Designing a minibinder for a cyanovirin-N domain-containing protein

A glutamate on one strand marks this site on the target, a cyanovirin-N domain-containing protein, placing a negative charge near small hydrophobic side chains and polar loops.

Target sequence: MNKFSLGLSLSCALIGASLLWSPPKAQAESCNYFAGTAVAGQAVNVDLCSISRASARSVNFVYYLGNEKVVSQANCQNGTWTTFPEKQVHRPQSRATQRMLEVVCSYNGGNNAAFVFDPPSNVRNSPNGTVLCTINSPTTINIYGSAGPWYYTDVCGSIGVIHSSQLKF

Starting binder, 70 residues: MTEDQKKLKRVFLHNLADGDEKGFIENVKKVLGDKVTEEKLEEFVKIFREIIENPKRMEELLKEALKIIS

That glutamate, target E68, meets R10 and L13 on the binder's first helix. Further along the helix, H14 faces target V70 and T83, while L16 and A17 meet the target loop carrying V39 and A40. All structures and binding effects here are computed, and none comes from experiment. Each variant is compared with its parent, the best design up to that point.

1. What is the predicted effect of A17D on binding? Negative, and strongly so. In the parent, A17 on the first helix rests against target L65 and forms a backbone-to-backbone hydrogen bond with V39. With aspartate, the binder cannot be placed reliably. A larger, charged group probably fits poorly where the backbones approach beside a hydrophobic residue. Alanine stays.

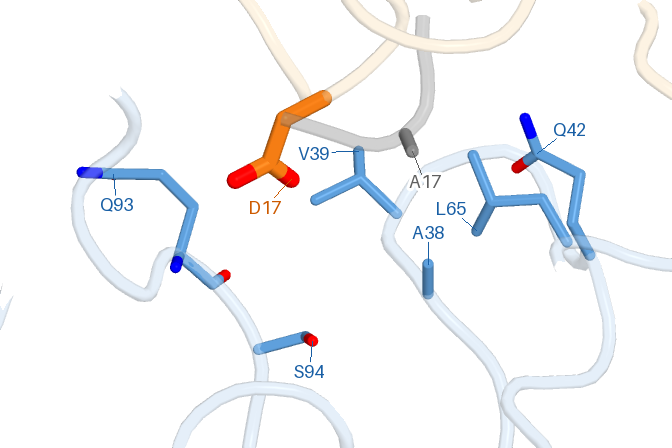
A17D is laid onto the parent's pose, with the old side chain gray, the new one orange and target residues, including V39, Q42 and L65, blue. Only one of the repeated predictions is pictured each time, with dashes for its possible hydrogen bonds; some don't hold up in repeat predictions, and the text doesn't count them.

2. Is G19S expected to help or harm binding? It helps greatly. Binder G19, in a loop, only grazes target V39, whereas serine settles against it. Elsewhere, binder R10 gains contact with target P85, H14 with T83 through a hydrogen bond, and D18 with P92, while the R10 bond to F84 and the M58 contact with A40 disappear. Serine may steady the loop, being less flexible than glycine. This variant becomes the parent.

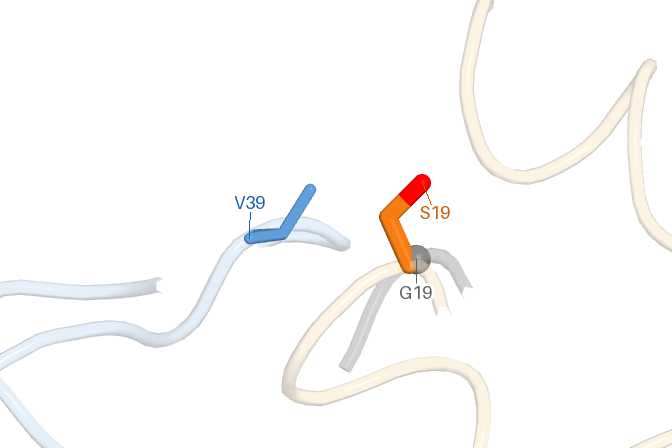
G19S is shown with target V39.

3. What impact does M58R have on modelled binding strength? It increases. On the binder's fourth helix, methionine lies against target Q42. Arginine keeps that contact and adds a hydrogen bond to the backbone of target A40. A polar side chain may suit this edge of the interface, though the new bond need not be the cause. M58R is carried forward.

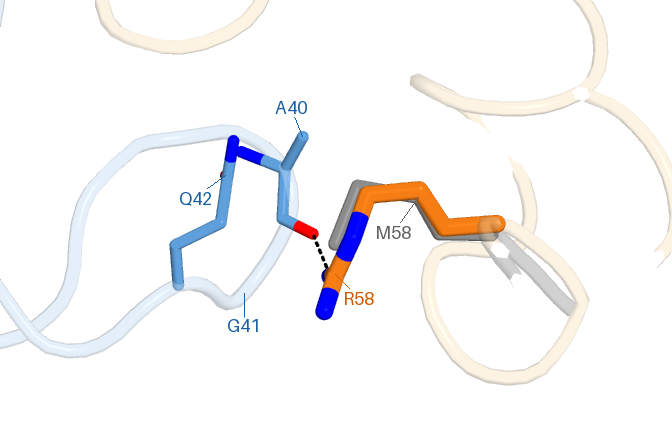
M58R is shown with target A40, G41 and Q42.

4. How does predicted binding shift, if at all, with H14L? It shifts upward. Leucine gives up histidine's hydrogen bond to target T83, still touches V70 and T83, and reaches E86. A helical turn away, binder R10 leaves target P85 and recovers a salt bridge to E68 and hydrogen bonds to the K69 and F84 backbones. The gain may reflect local fit, a better seated R10, or both. H14L joins the parent.

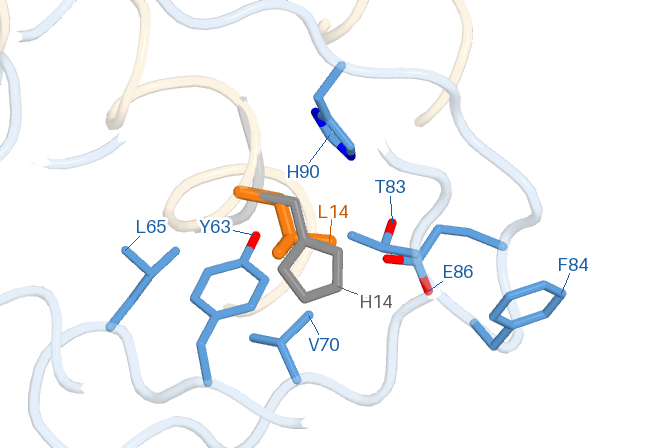
H14L is shown among target residues including V70, T83, F84 and E86.

5. What, briefly, is the computed effect of S19F on binding? Sharply negative. In the current parent, S19 only brushes target V39, while phenylalanine lies against V39 and A40. The added contact does not explain the loss, although a bulky ring could distort the way the binder and target loops meet. Serine is retained.

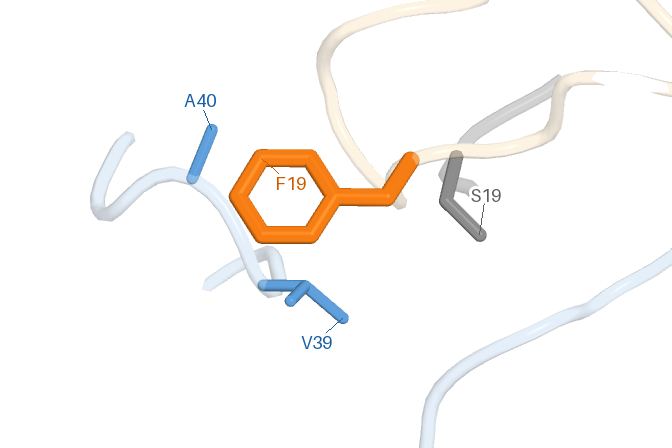
S19F is shown with target V39 and A40.

6. Plainly put, does L16Y help or harm predicted binding? It harms it badly. Binder L16 sits against target A40, a small nonpolar partner, and the tyrosine variant yields no trustworthy bound arrangement. Its longer ring and polar hydroxyl may not fit the space that leucine fills. The parent is unchanged.

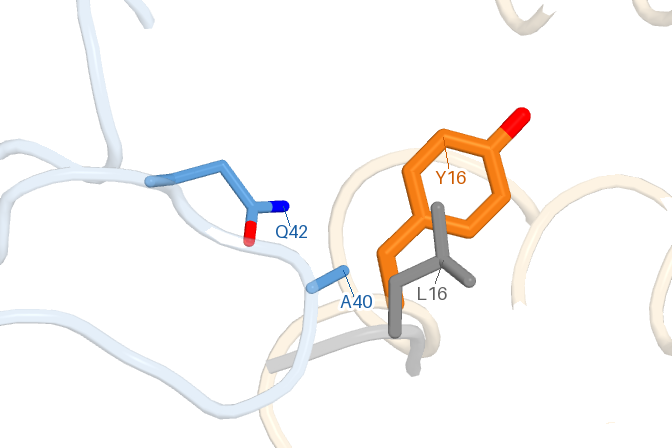
L16Y is shown with target A40 and Q42.

7. How does R58K affect expected binding strength? It is essentially unaffected. Lysine loses arginine's hydrogen bond to the target A40 backbone and its contact with Q42, leaning on A40 instead. This suggests that arginine's particular interactions are replaceable. The parent keeps R58.

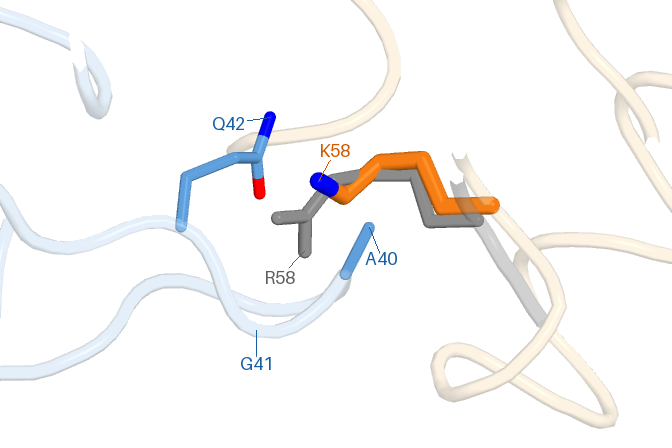
R58K is shown with target A40, G41 and Q42.

8. Can you tell how modelled binding shifts with R58G? It hardly shifts. Glycine gives up the interactions with target A40 and Q42 and makes no lasting contact of its own. Arginine's hydrogen bond therefore seems dispensable, and the earlier gain from M58R may owe more to removing methionine, for reasons the contacts do not reveal. R58 remains.

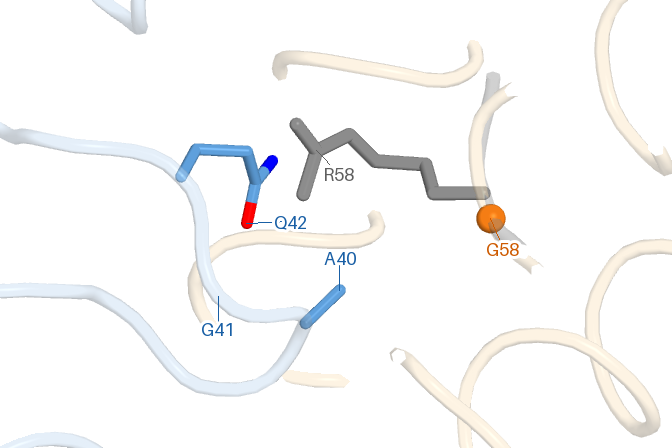
R58G is shown with target A40, G41 and Q42.

9. In short, what is the predicted effect of G23E? Strongly negative. Position 23, on the binder's second helix, makes only glancing contact with target Q88 as either glycine or glutamate, so the contacts leave the result unexplained. Added bulk or charge might disturb the packing of the binder's own helices. Glycine stays.

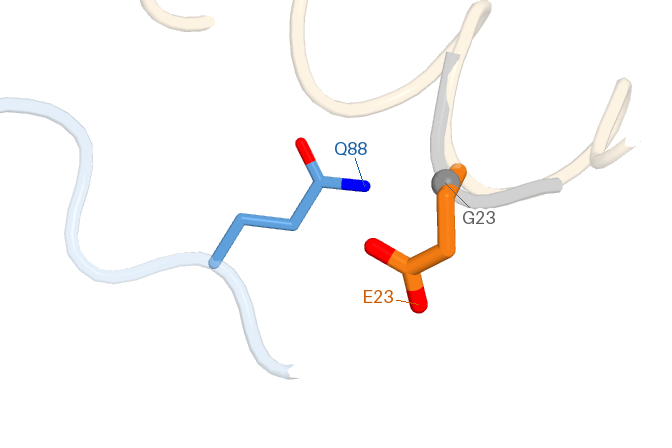
G23E is shown with target Q88.

10. Does N15F help or harm computed binding? Neither, really. N15, on the binder's first helix, forms a hydrogen bond with target Q88. Phenylalanine instead rests against Q88 and H90, while binder L14 loses touch with target T83. The ring's new contacts may roughly offset those losses. The substitution is not carried forward.

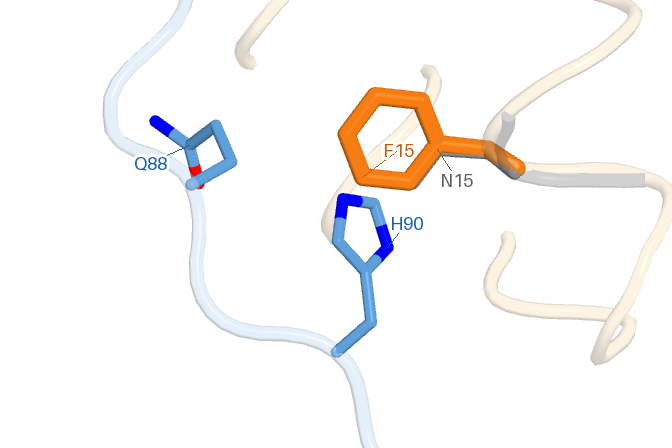
N15F is shown with target Q88 and H90.

11. What does L13K do to predicted binding strength? It decreases steeply. Lysine preserves both the backbone hydrogen bond to target Q42 and the contact with E68, and even adds a salt bridge to E68. Nothing in these contacts accounts for the drop. One possibility is that a positive charge so near binder R10 costs more than the new pairing returns. Leucine is retained.

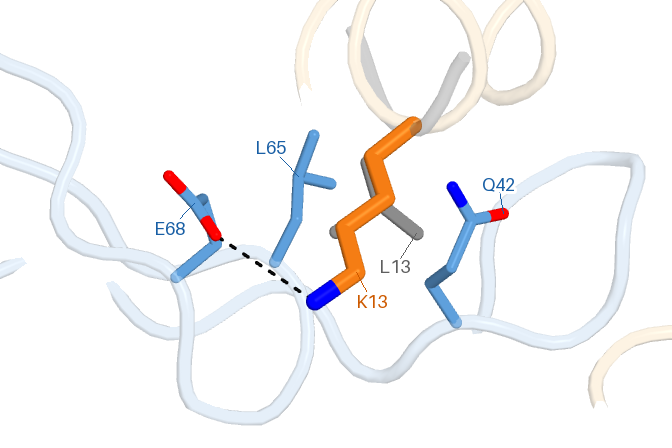
L13K is shown with target Q42, L65 and E68.

12. Which way, if any, is binding expected to shift with R10Y? Far downward. Binder R10 forms salt bridges with target E68 and E86 and hydrogen bonds to the backbones of K69 and F84. The tyrosine variant has no dependable placement on the target, probably because a neutral ring cannot replace arginine's charge and spread of hydrogen bond donors. The parent stands.

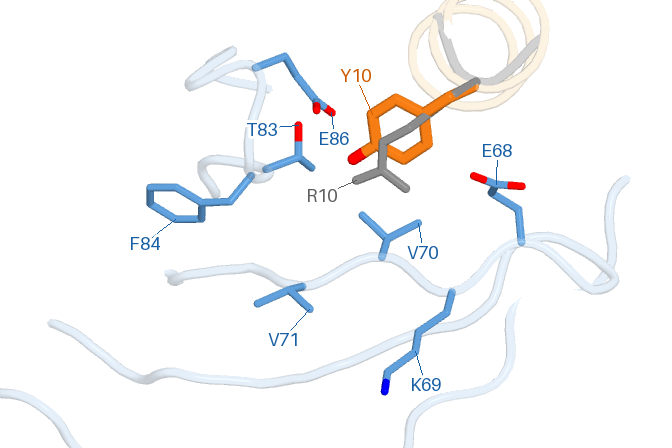
R10Y is laid onto the parent's pose near target E68, K69, F84 and E86.

13. What is the modelled effect of R10W on binding? Negative, by a wide margin. Tryptophan likewise leaves the binder's position uncertain. It offers a broad surface but no charge to pair with target E68 and E86, which supports the inference that aromatic bulk cannot stand in for arginine here. R10 stays.

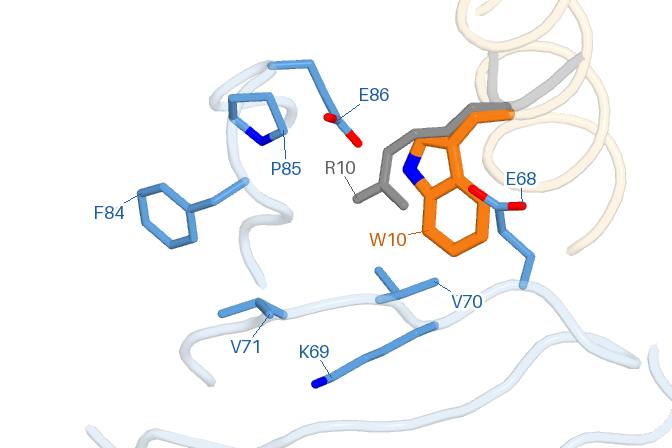
R10W is laid onto the parent's pose near target E68, K69, F84 and E86.

14. Is L16V predicted to help or harm binding? It harms it. Valine still touches target A40, and binder I52 gains contact with target V39. However, valine is shorter than leucine and less favorable in a helix, either of which could explain the decline. Together with L16Y, this suggests a narrow preference for leucine's size and shape. L16 is kept.

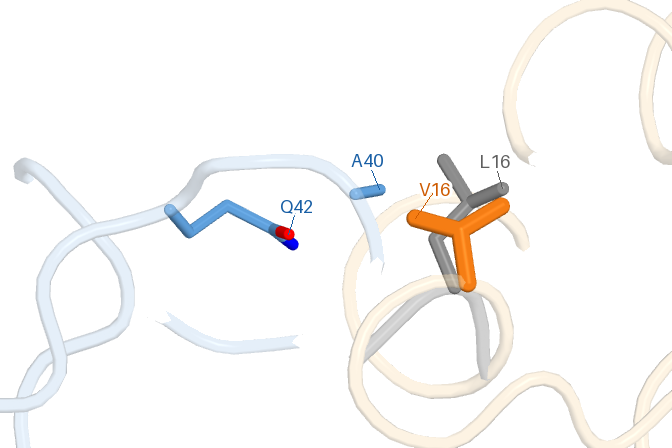
L16V is shown with target A40 and Q42.

15. What is the impact of L13E on computed binding strength? It stays about the same. Glutamate loses leucine's contact with target E68, keeps the backbone hydrogen bond to Q42 and adds a side-chain one to that residue. Binder R58 also settles against target A40. Position 13 thus appears to tolerate a negative charge far better than lysine's positive one, despite the acidic neighbor. The parent keeps leucine.

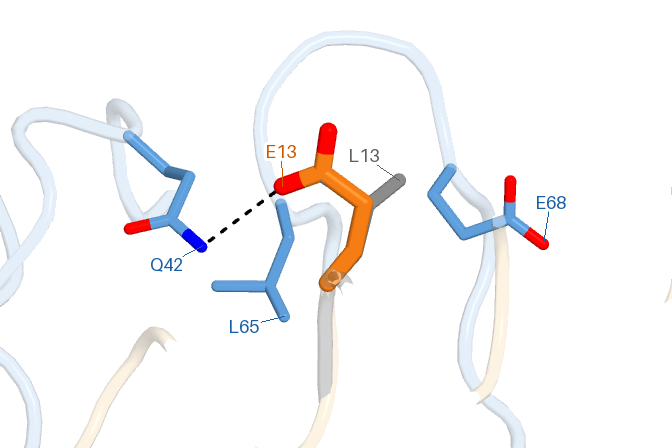
L13E is shown with target Q42, L65 and E68.

16. Could you say how predicted binding shifts with L14R? It scarcely moves. Arginine keeps leucine's contacts with target V70, T83 and E86, adding salt bridges to E68 and E86 and a hydrogen bond to the F84 backbone. Binder R10 gains contact with P85 but loses its E68 salt bridge and its bonds to K69 and F84. The arginines seem to compete for the same partners. L14 remains.

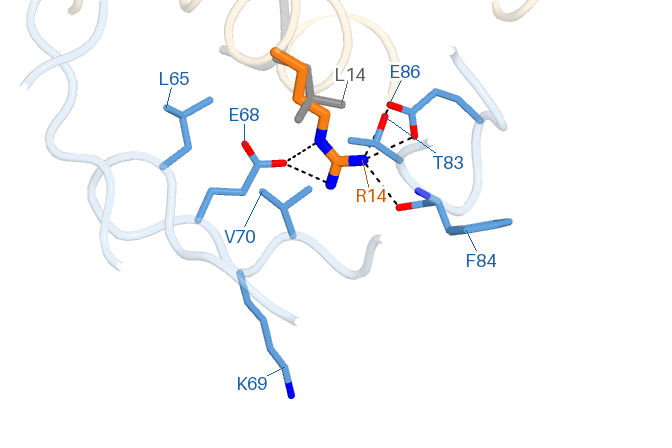
L14R is shown among target residues including E68, V70, T83, F84 and E86.

The best design overall carries H14L/G19S/M58R. It is predicted to bind far better than the starting design, and its interface is modelled with confidence.

Final sequence: MTEDQKKLKRVFLLNLADSDEKGFIENVKKVLGDKVTEEKLEEFVKIFREIIENPKRREELLKEALKIIS

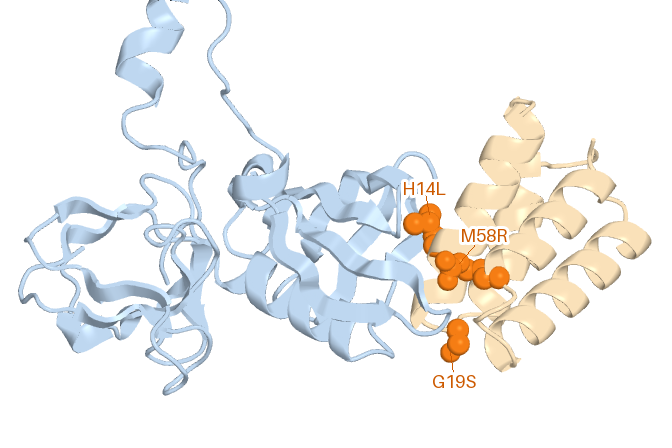
The whole final complex shows the target in pale blue and the binder in pale orange, with the H14L/G19S/M58R side chains as orange spheres.

Against this target, the predictions favor an interface carried by the binder's first helix. Position 10 calls for arginine, pairing with target E68 and E86 and bonding to the nearby backbone. Leucine at 16 and a small alanine at 17 suit the nonpolar surface of target V39, A40 and L65. At 14, leucine fares better than histidine against V70 and T83, and arginine does about as well as leucine. Binder D18 forms hydrogen bonds with target Q93, S94 and T97, and N27 with Q88, though neither binder position is varied.

Outside that helix, the predictions favor serine at 19 and glycine at 23. There is latitude at 13 (leucine or glutamate), 15 (asparagine or phenylalanine) and 58 (arginine, lysine or glycine in place of methionine). The choices to avoid are tyrosine or tryptophan at 10, lysine at 13, tyrosine or valine at 16, aspartate at 17, phenylalanine at 19 and glutamate at 23, even where they add a contact or a salt bridge.